The site on UPF0235 protein KGZ69_03000, from Pseudomonadota, posed a mixed chemical problem. A binder had to cover a strand tryptophan and a helical stretch of small and aliphatic residues, while accommodating the lysines, amides and acidic groups around them. Every binding effect and structure described here was computed, not measured.

Target: MAKPNKNKAKGGGKETGNGMPIDTFCAWDGDVLVLNVLGTPAAKRDAIGKPKGNQLKISVTATPEDGKATDHMVRFLAKQFRVAVNDIEVVFGRFNINKQLRIKAPKQLPAIIGKQLAEEN

Starting nanobody: EVQLVESGGGVVQPGGSLRLSCAASGSLSGILLMAWYRQAPGKQRELVALITTDGETDSADSVKGRFTISRVNAKDTVYLQMNSLRPEDTALYYCYMFQGGRYGVPKYWGQGTLVTVSS

In silico complex, binder last:
């Protein structure tokens, strides 16, 4: 269990500590998609929302207790990217709405993510 | 090795229609996204429309309701149907695809096909 972490240096690393700093809400690292997430637990539905700064808003219906919302989000996203749950790593933020995820070799992309990756051209 | 080949560009009057096509010269597995870009003289290249593996689409506000991106089922072919064309749509239109499941996520560009909208 990750304790609350004060390594939220302003501007630096996006409070990532061990995470990959990225200037937008997603980027490729090899065949891995790195995704910065602003989570919304206890929402009416699971959904991928709009970007906010360098994060993508993602809501889940699970309540915000002891990583349950994060576990639910990982299962939701595994379906969206057509990967196994074990292909998604929570780099930081398991117990925080500010998260970074790594999705290994996704076989499908939601359009909002595809658009961001395409616009980096 | 793999090349994207566009076709369907040409000269058309305002209000007219064109359909652009793009096909890969070989079979590409794992295409995550197919898209059309355009670049008008003196302007930055811009994304026009995209389509994902599961058929979800998005397009630039300037072309919404007029342009429709589509793909042939299970093939590496993408189309852009352009209706109600305007002089500001004049540009070189590029096909773009990127391939998942390979390191570096290889990206492929076509050579472009010119669309000119004028009387």
């Amino acid at each position: 269990m990750a304790k609350p972490n004060k390594n939220k240096a302003k501007g630096g690393g996006k409070e990532t500590g061990n995470g990959m700093p990225i200037d937008t809400f997603c980027a490729w690292d090899g065949d891995v998609l790195v995704l910065n997430v602003l989570g919304t637990p206890a929402a009416k539905r699971d959904a991928i929302g709009k970007p906010k700064g360098n994060q993508l808003k993602i809501s889940v219906t699970a309540t915000p207790e002891d990583g349950k919302a994060t576990d639910h989000m990982v299962r939701f996203l595994a379906k969206q990217f057509r990967v196994a749950v074990n292909d998604i790593e929570v780099v930081f933020g398991r117990f925080n709405i500010n998260k970074q995820l790594r999705i290994k070799a996704p076989k499908q992309l939601p359009a909002i993510i595809g658009k961001q990756l395409a616009e980096e051209n | 090795e793999v090349q994207l080949v566009e076709s369907g560009g040409g000269v058309v009057q305002p209000g007219g229609s064109l359909r652009l096509s793009c096909a890969a010269s070989g079979s590409l597995s794992g295409i995550l996204l197919m898209a059309w870009y355009r670049q008008a003289p003196g302007k930055q290249r811009e994304l026009v429309a995209l389509i994902t593996t599961d058929g979800e689409t998005d397009s630039a506000d300037s072309v919404k309701g007029r342009f429709t991106i589509s793909r042939v089922n299970a093939k590496d072919t993408v189309y852009l149907q352009m209706n109600s064309l305007r002089p500001e749509d004049t540009a070189l239109y590029y096909c773009y695809m990127f391939q998942g499941g390979r390191y570096g996520v290889p990206k492929y560009w076509g050579q472009g096909t010119l669309v000119t909208v004028s009387s």

Numbering runs sequentially along each chain, with no antibody scheme. Initially, the binder's CDR1 lay across target Trp28, the Lys107–Leu109 loop and Gly114. CDR2 met Gln108, Ala111 and Lys115, while CDR3 reached Trp28, Gly30, Leu109 and Leu117. Binder Tyr37 and Tyr96 hydrogen-bonded to target Asn121.

Each variant was built on and compared with the template, the best design up to that point. Swaps were carried forward only where stated.

## Y103F

Binder Tyr103, in CDR3, rested against target Gly30. In the Y103F variant, the predicted hold on the target was essentially unchanged. Phenylalanine kept that contact, suggesting that the hydroxyl contributed little.

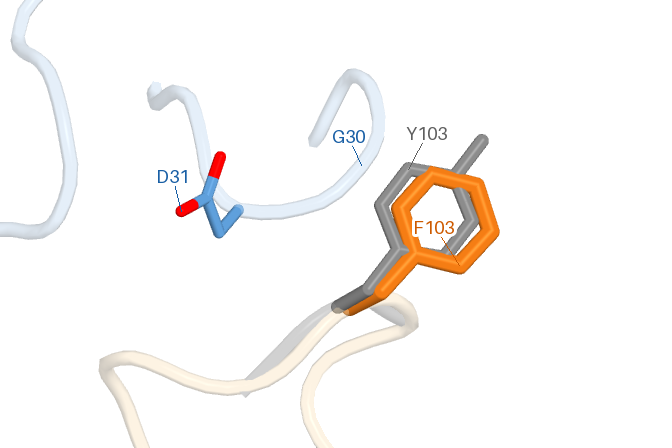
Y103F near target Gly30 and Asp31, with the old side chain gray, the new one orange and target residues blue. Only one of the repeated predictions is pictured each time, with dashes for its possible hydrogen bonds; the discussion ignores those that don't recur across predictions.

## L50N + F98Y

Binder Leu50 (CDR2) lay against target Lys115, and Phe98 (CDR3) against Leu109 and Leu117. Next to the template, L50N + F98Y was predicted to bind far worse. No reliable complex emerged. Both swaps brought polar groups to largely nonpolar contacts, possibly at a cost in desolvation, but their effects could not be separated.

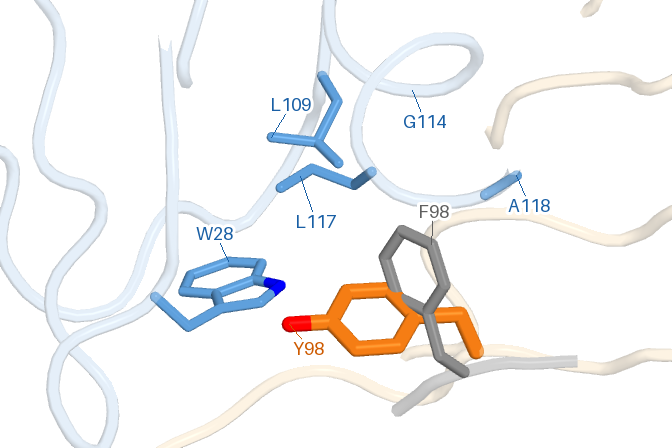
F98Y, overlaid on the template's pose, with target Trp28, Leu109 and Leu117.

## G101L

Binder Gly101, in CDR3, only grazed target Ala105. Modelling of G101L indicated impaired binding. Leucine reached target Ala105 and Lys107, but binder Tyr37 lost its hydrogen bond to Asn121. The local gain may have disturbed the fit elsewhere.

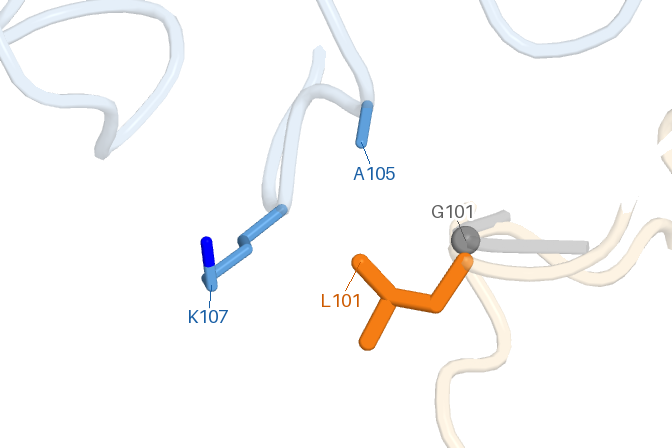
G101L beside target Ala105 and Lys107.

## V105Y

Binder Val105, in CDR3, sat against target Trp28. V105Y weakened predicted binding. Tyrosine retained Trp28 and hydrogen-bonded to the Gly30 backbone, and binder Leu50 and Phe98 gained packing. However, binder Leu32, Tyr103 and Trp109 lost touch with target Gln108, Gly30 and Asn121, respectively, so the larger ring probably unsettled the interface.

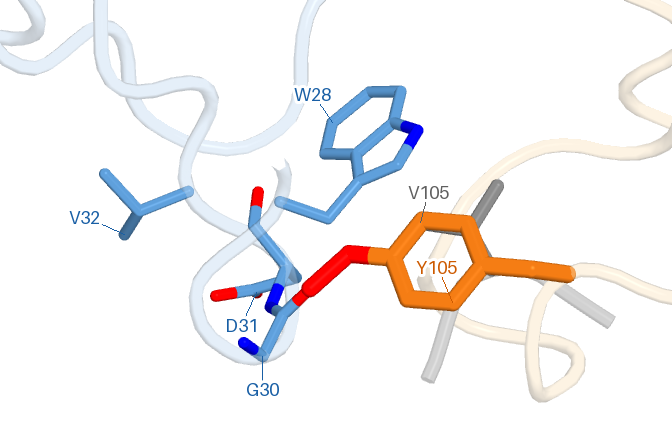
V105Y with target Trp28, Gly30, Asp31 and Val32.

## D54H

Binder Asp54, in CDR2, touched and hydrogen-bonded to target Gln108. With D54H, the binder was expected to grip about as tightly as the template. Histidine kept the packing without the hydrogen bond, which therefore appeared dispensable.

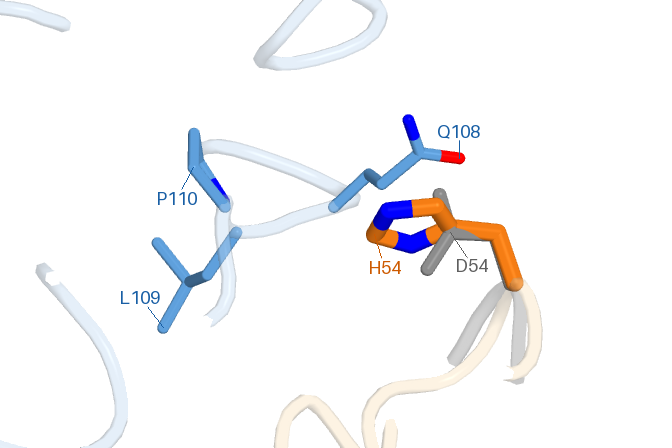
D54H beside target Gln108, Leu109 and Pro110.

## D54S + G104L

This pair replaced binder Asp54, the partner of target Gln108, and CDR3 Gly104, which brushed Gly30 and Asp31. In the D54S + G104L variant, the computed hold was weaker. Serine touched Gln108 without a hydrogen bond, and leucine found no lasting partner. Binder Phe98 exchanged target Leu109 and Leu117 for Trp28. Since D54H had tolerated losing the same bond, a distorted CDR3 was the likelier cause, although neither swap was isolated.

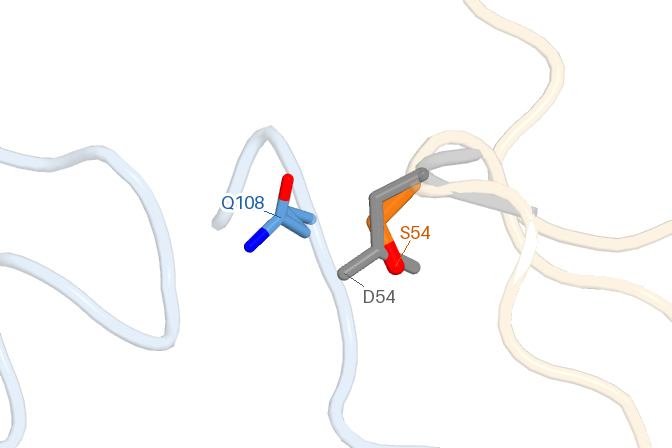
D54S beside target Gln108.

## L32E

Binder Leu32, in CDR1, nestled among target Trp28, Lys107, Gln108 and Leu109. Relative to the template, L32E was predicted to bind far worse. The complex could not be placed with confidence. Burying a carboxylate against tryptophan and leucine probably cost more than the nearby lysine could repay.

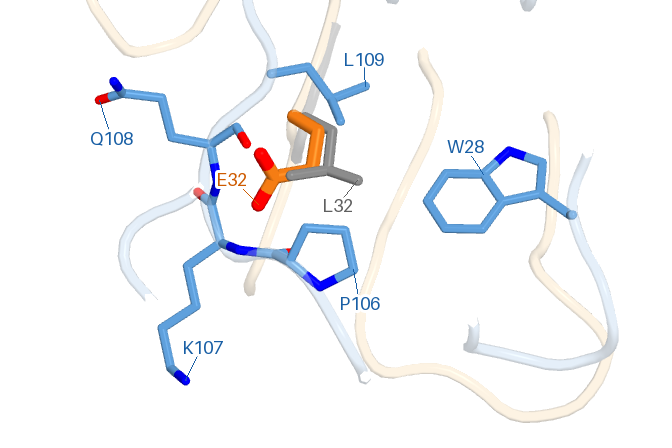
L32E, overlaid on the template's pose, with target Trp28 and Pro106 through Leu109.

## L33F + D54G

Binder Leu33, in CDR1, touched target Gly114, and Asp54 bonded to Gln108. Modelling of L33F + D54G indicated improved binding, and this variant became the template. Phenylalanine spread over target Gly114, Leu117 and Ala118, while Gly54 all but released Gln108. Binder Phe98 moved from Leu109 to Trp28, and Tyr103 left Gly30. The ring plausibly filled the space that Gly114 leaves on the helix, but the gain could be assigned only to the pair.

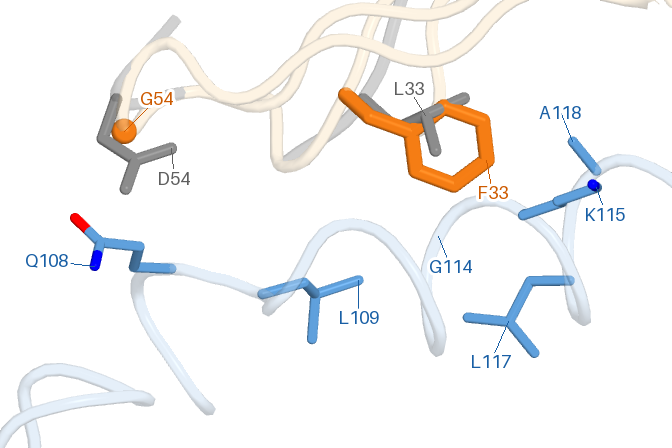
L33F + D54G with target Gln108, Gly114, Leu117 and Ala118.

## F98H

Binder Phe98 now lay against target Trp28 and Leu117. F98H strengthened predicted binding and was carried forward. Histidine hydrogen-bonded to Trp28, and binder Lys107 gained a hydrogen bond to target Asn121. A compact ring able to pair with the indole NH apparently suited this position, whereas the longer tyrosine may have lacked that geometry.

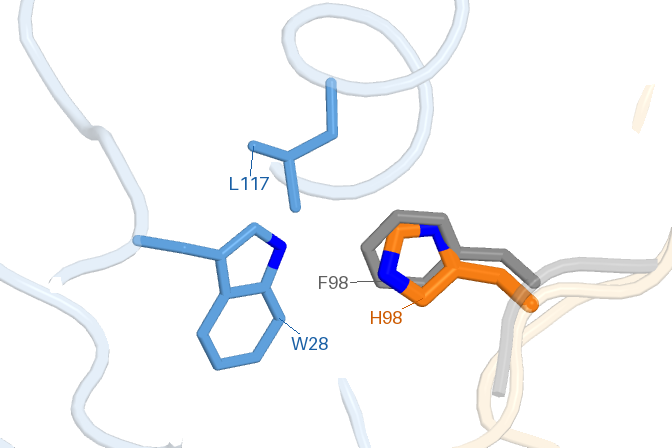
F98H beside target Trp28 and Leu117.

## Y103G

Binder Tyr103 no longer had a stable partner on the target. Once Y103G was made, the expected grip was about as tight as the template's. Glycine made no lasting contact either, suggesting that the whole side chain was expendable.

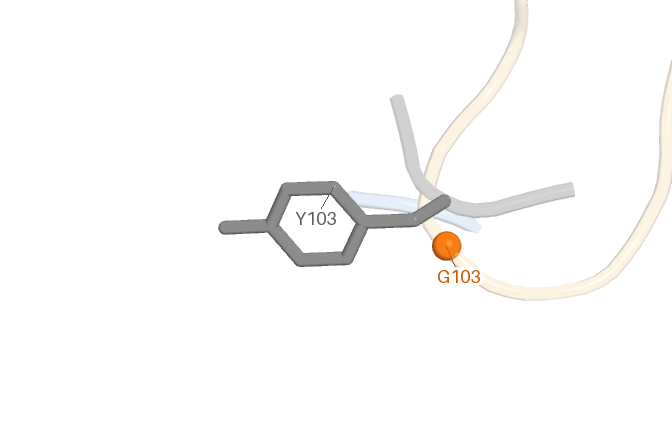
Y103G, with no target residue close enough to be drawn.

## T53S

Binder Thr53, in CDR2, made no persistent contact with the target. In the T53S variant, the modelled hold was about the same. Serine merely skimmed target Lys107 and Gln108, consistent with a peripheral position.

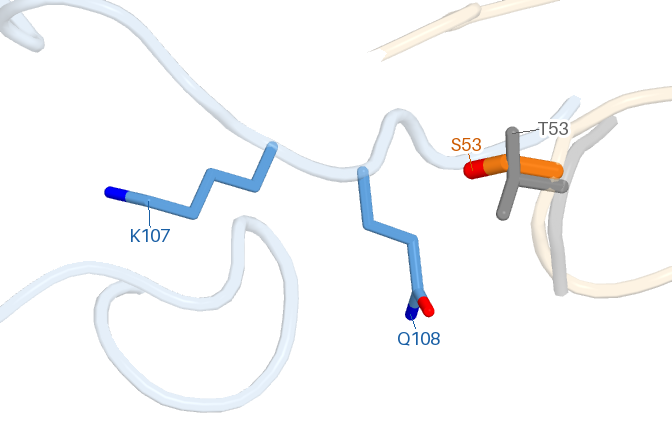
T53S near target Lys107 and Gln108.

## L50F + G104N

Binder Leu50 rested on target Lys115, and Gly104 grazed Gly30. Next to the template, L50F + G104N was predicted to bind worse. Phenylalanine covered Gly114 and Lys115, while asparagine engaged nothing steadily. Binder Leu47 reached target Glu119, but Phe33 lost Gly114, and the hydrogen bonds from Glu56 to Ala111 and from binder Lys107 to Asn121 disappeared. The new ring may have competed with Phe33, although replacing Gly104 could also have contributed.

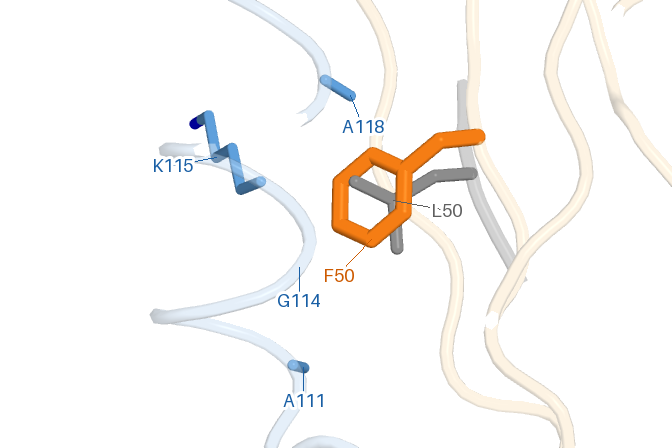
L50F with target Ala111, Gly114, Lys115 and Ala118.

## L50E

Here binder Leu50, the neighbour of target Lys115, was replaced alone. Modelling of L50E indicated severely impaired binding. No dependable binding geometry was found. A salt bridge might seem available, but binder Asp58 already paired with Lys115, and the added charge probably faced the helix's nonpolar surface.

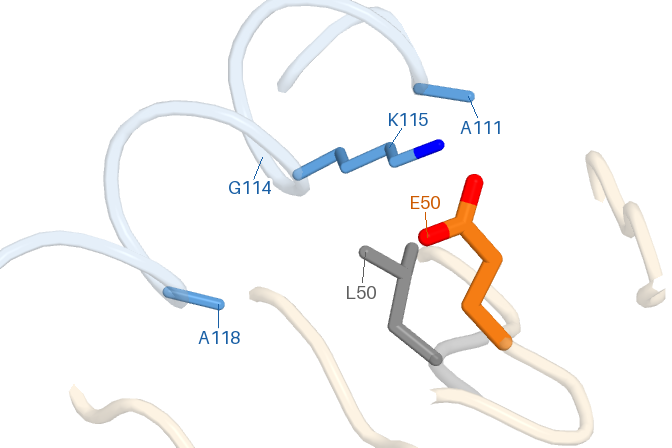
L50E with target Ala111, Gly114, Lys115 and Ala118.

## L50S + R102K

Binder Leu50 contacted target Lys115, and CDR3 Arg102 brushed Asp31. L50S + R102K left predicted binding roughly unchanged. Serine scarcely reached Ala111, lysine had no stable contact, and the binder shifted. Binder Leu32 gained a backbone hydrogen bond with target Leu109, Phe33 moved from Ala118 to Ala111, and Tyr37 traded its bonds to Ala118 and Asn121 for one to Glu119. Position 50 thus seemed able to accept a small, neutral polar residue, perhaps through this repositioning.

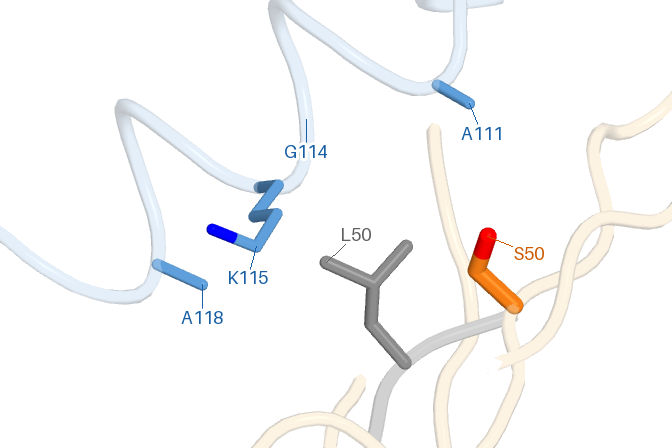
L50S with target Ala111, Gly114, Lys115 and Ala118.

## G100I

Binder Gly100, in CDR3, had no lasting contact with the target. With G100I, the binder was expected to grip more tightly, and the variant became the template. Isoleucine packed against target Trp28, Asp31 and Ala105. It probably filled unused space beside the indole, outweighing a new approach between the like charges of binder Lys64 and target Lys115.

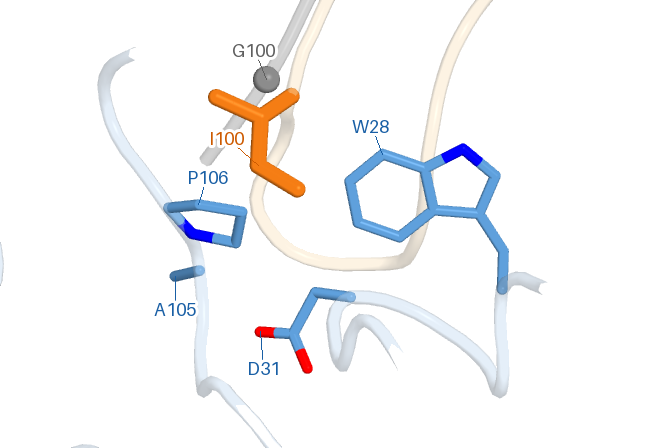
G100I with target Trp28, Asp31, Ala105 and Pro106.

## F33G + S59D

Binder Phe33 now covered target Leu109, Gly114 and Ala118, while CDR2 Ser59 grazed Lys115. In the F33G + S59D variant, the predicted hold was weaker. Glycine gave up the ring's contacts, aspartate remained marginal to Lys115, and binder His98 lost Trp28, although the Lys64 repulsion also disappeared. Removing the ring was the likelier cause, but it was not tested alone.

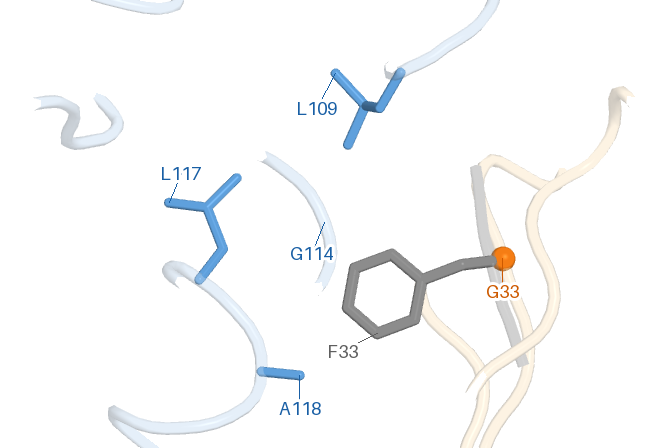
F33G with target Leu109, Gly114, Leu117 and Ala118.

## The resulting design

The best design carried L33F + D54G + F98H + G100I. It was predicted to bind far better than the starting nanobody, with a confidently modelled interface.

Final sequence: EVQLVESGGGVVQPGGSLRLSCAASGSLSGILFMAWYRQAPGKQRELVALITTGGETDSADSVKGRFTISRVNAKDTVYLQMNSLRPEDTALYYCYMHQIGRYGVPKYWGQGTLVTVSS

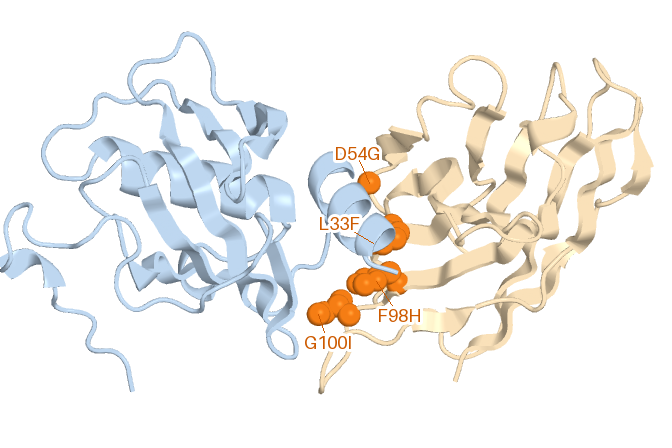
The final complex, with the target pale blue, the binder pale orange and side chains that differ from the start as orange spheres.

## What the target favored

The predictions favored surrounding target Trp28 with aliphatic side chains at binder positions 32, 100 and 105, plus a hydrogen-bonding histidine at 98. On the helix, they favored a broad nonpolar residue at 33, as in the best design's phenylalanine, with leucine beside it at 50. Polar contacts from the binder persisted but were not varied directly: Glu56 to the Ala111 backbone, Asp58 to Lys115, Tyr37 to the Ala118 backbone, and Tyr37, Tyr96 and Lys107 to Asn121. Binder positions 53, 54 and 103 appeared permissive.

The predictions argued most strongly against a carboxylate at 32 or 50, and against L50N + F98Y together. They also disfavored leucine at 101 and tyrosine at 105 and, less certainly because the swaps were paired, a ring at 50, glycine at 33 or replacement of Gly104. Added bulk was favored where it appeared to fill open space while leaving the surrounding hydrogen bonds and packing largely intact.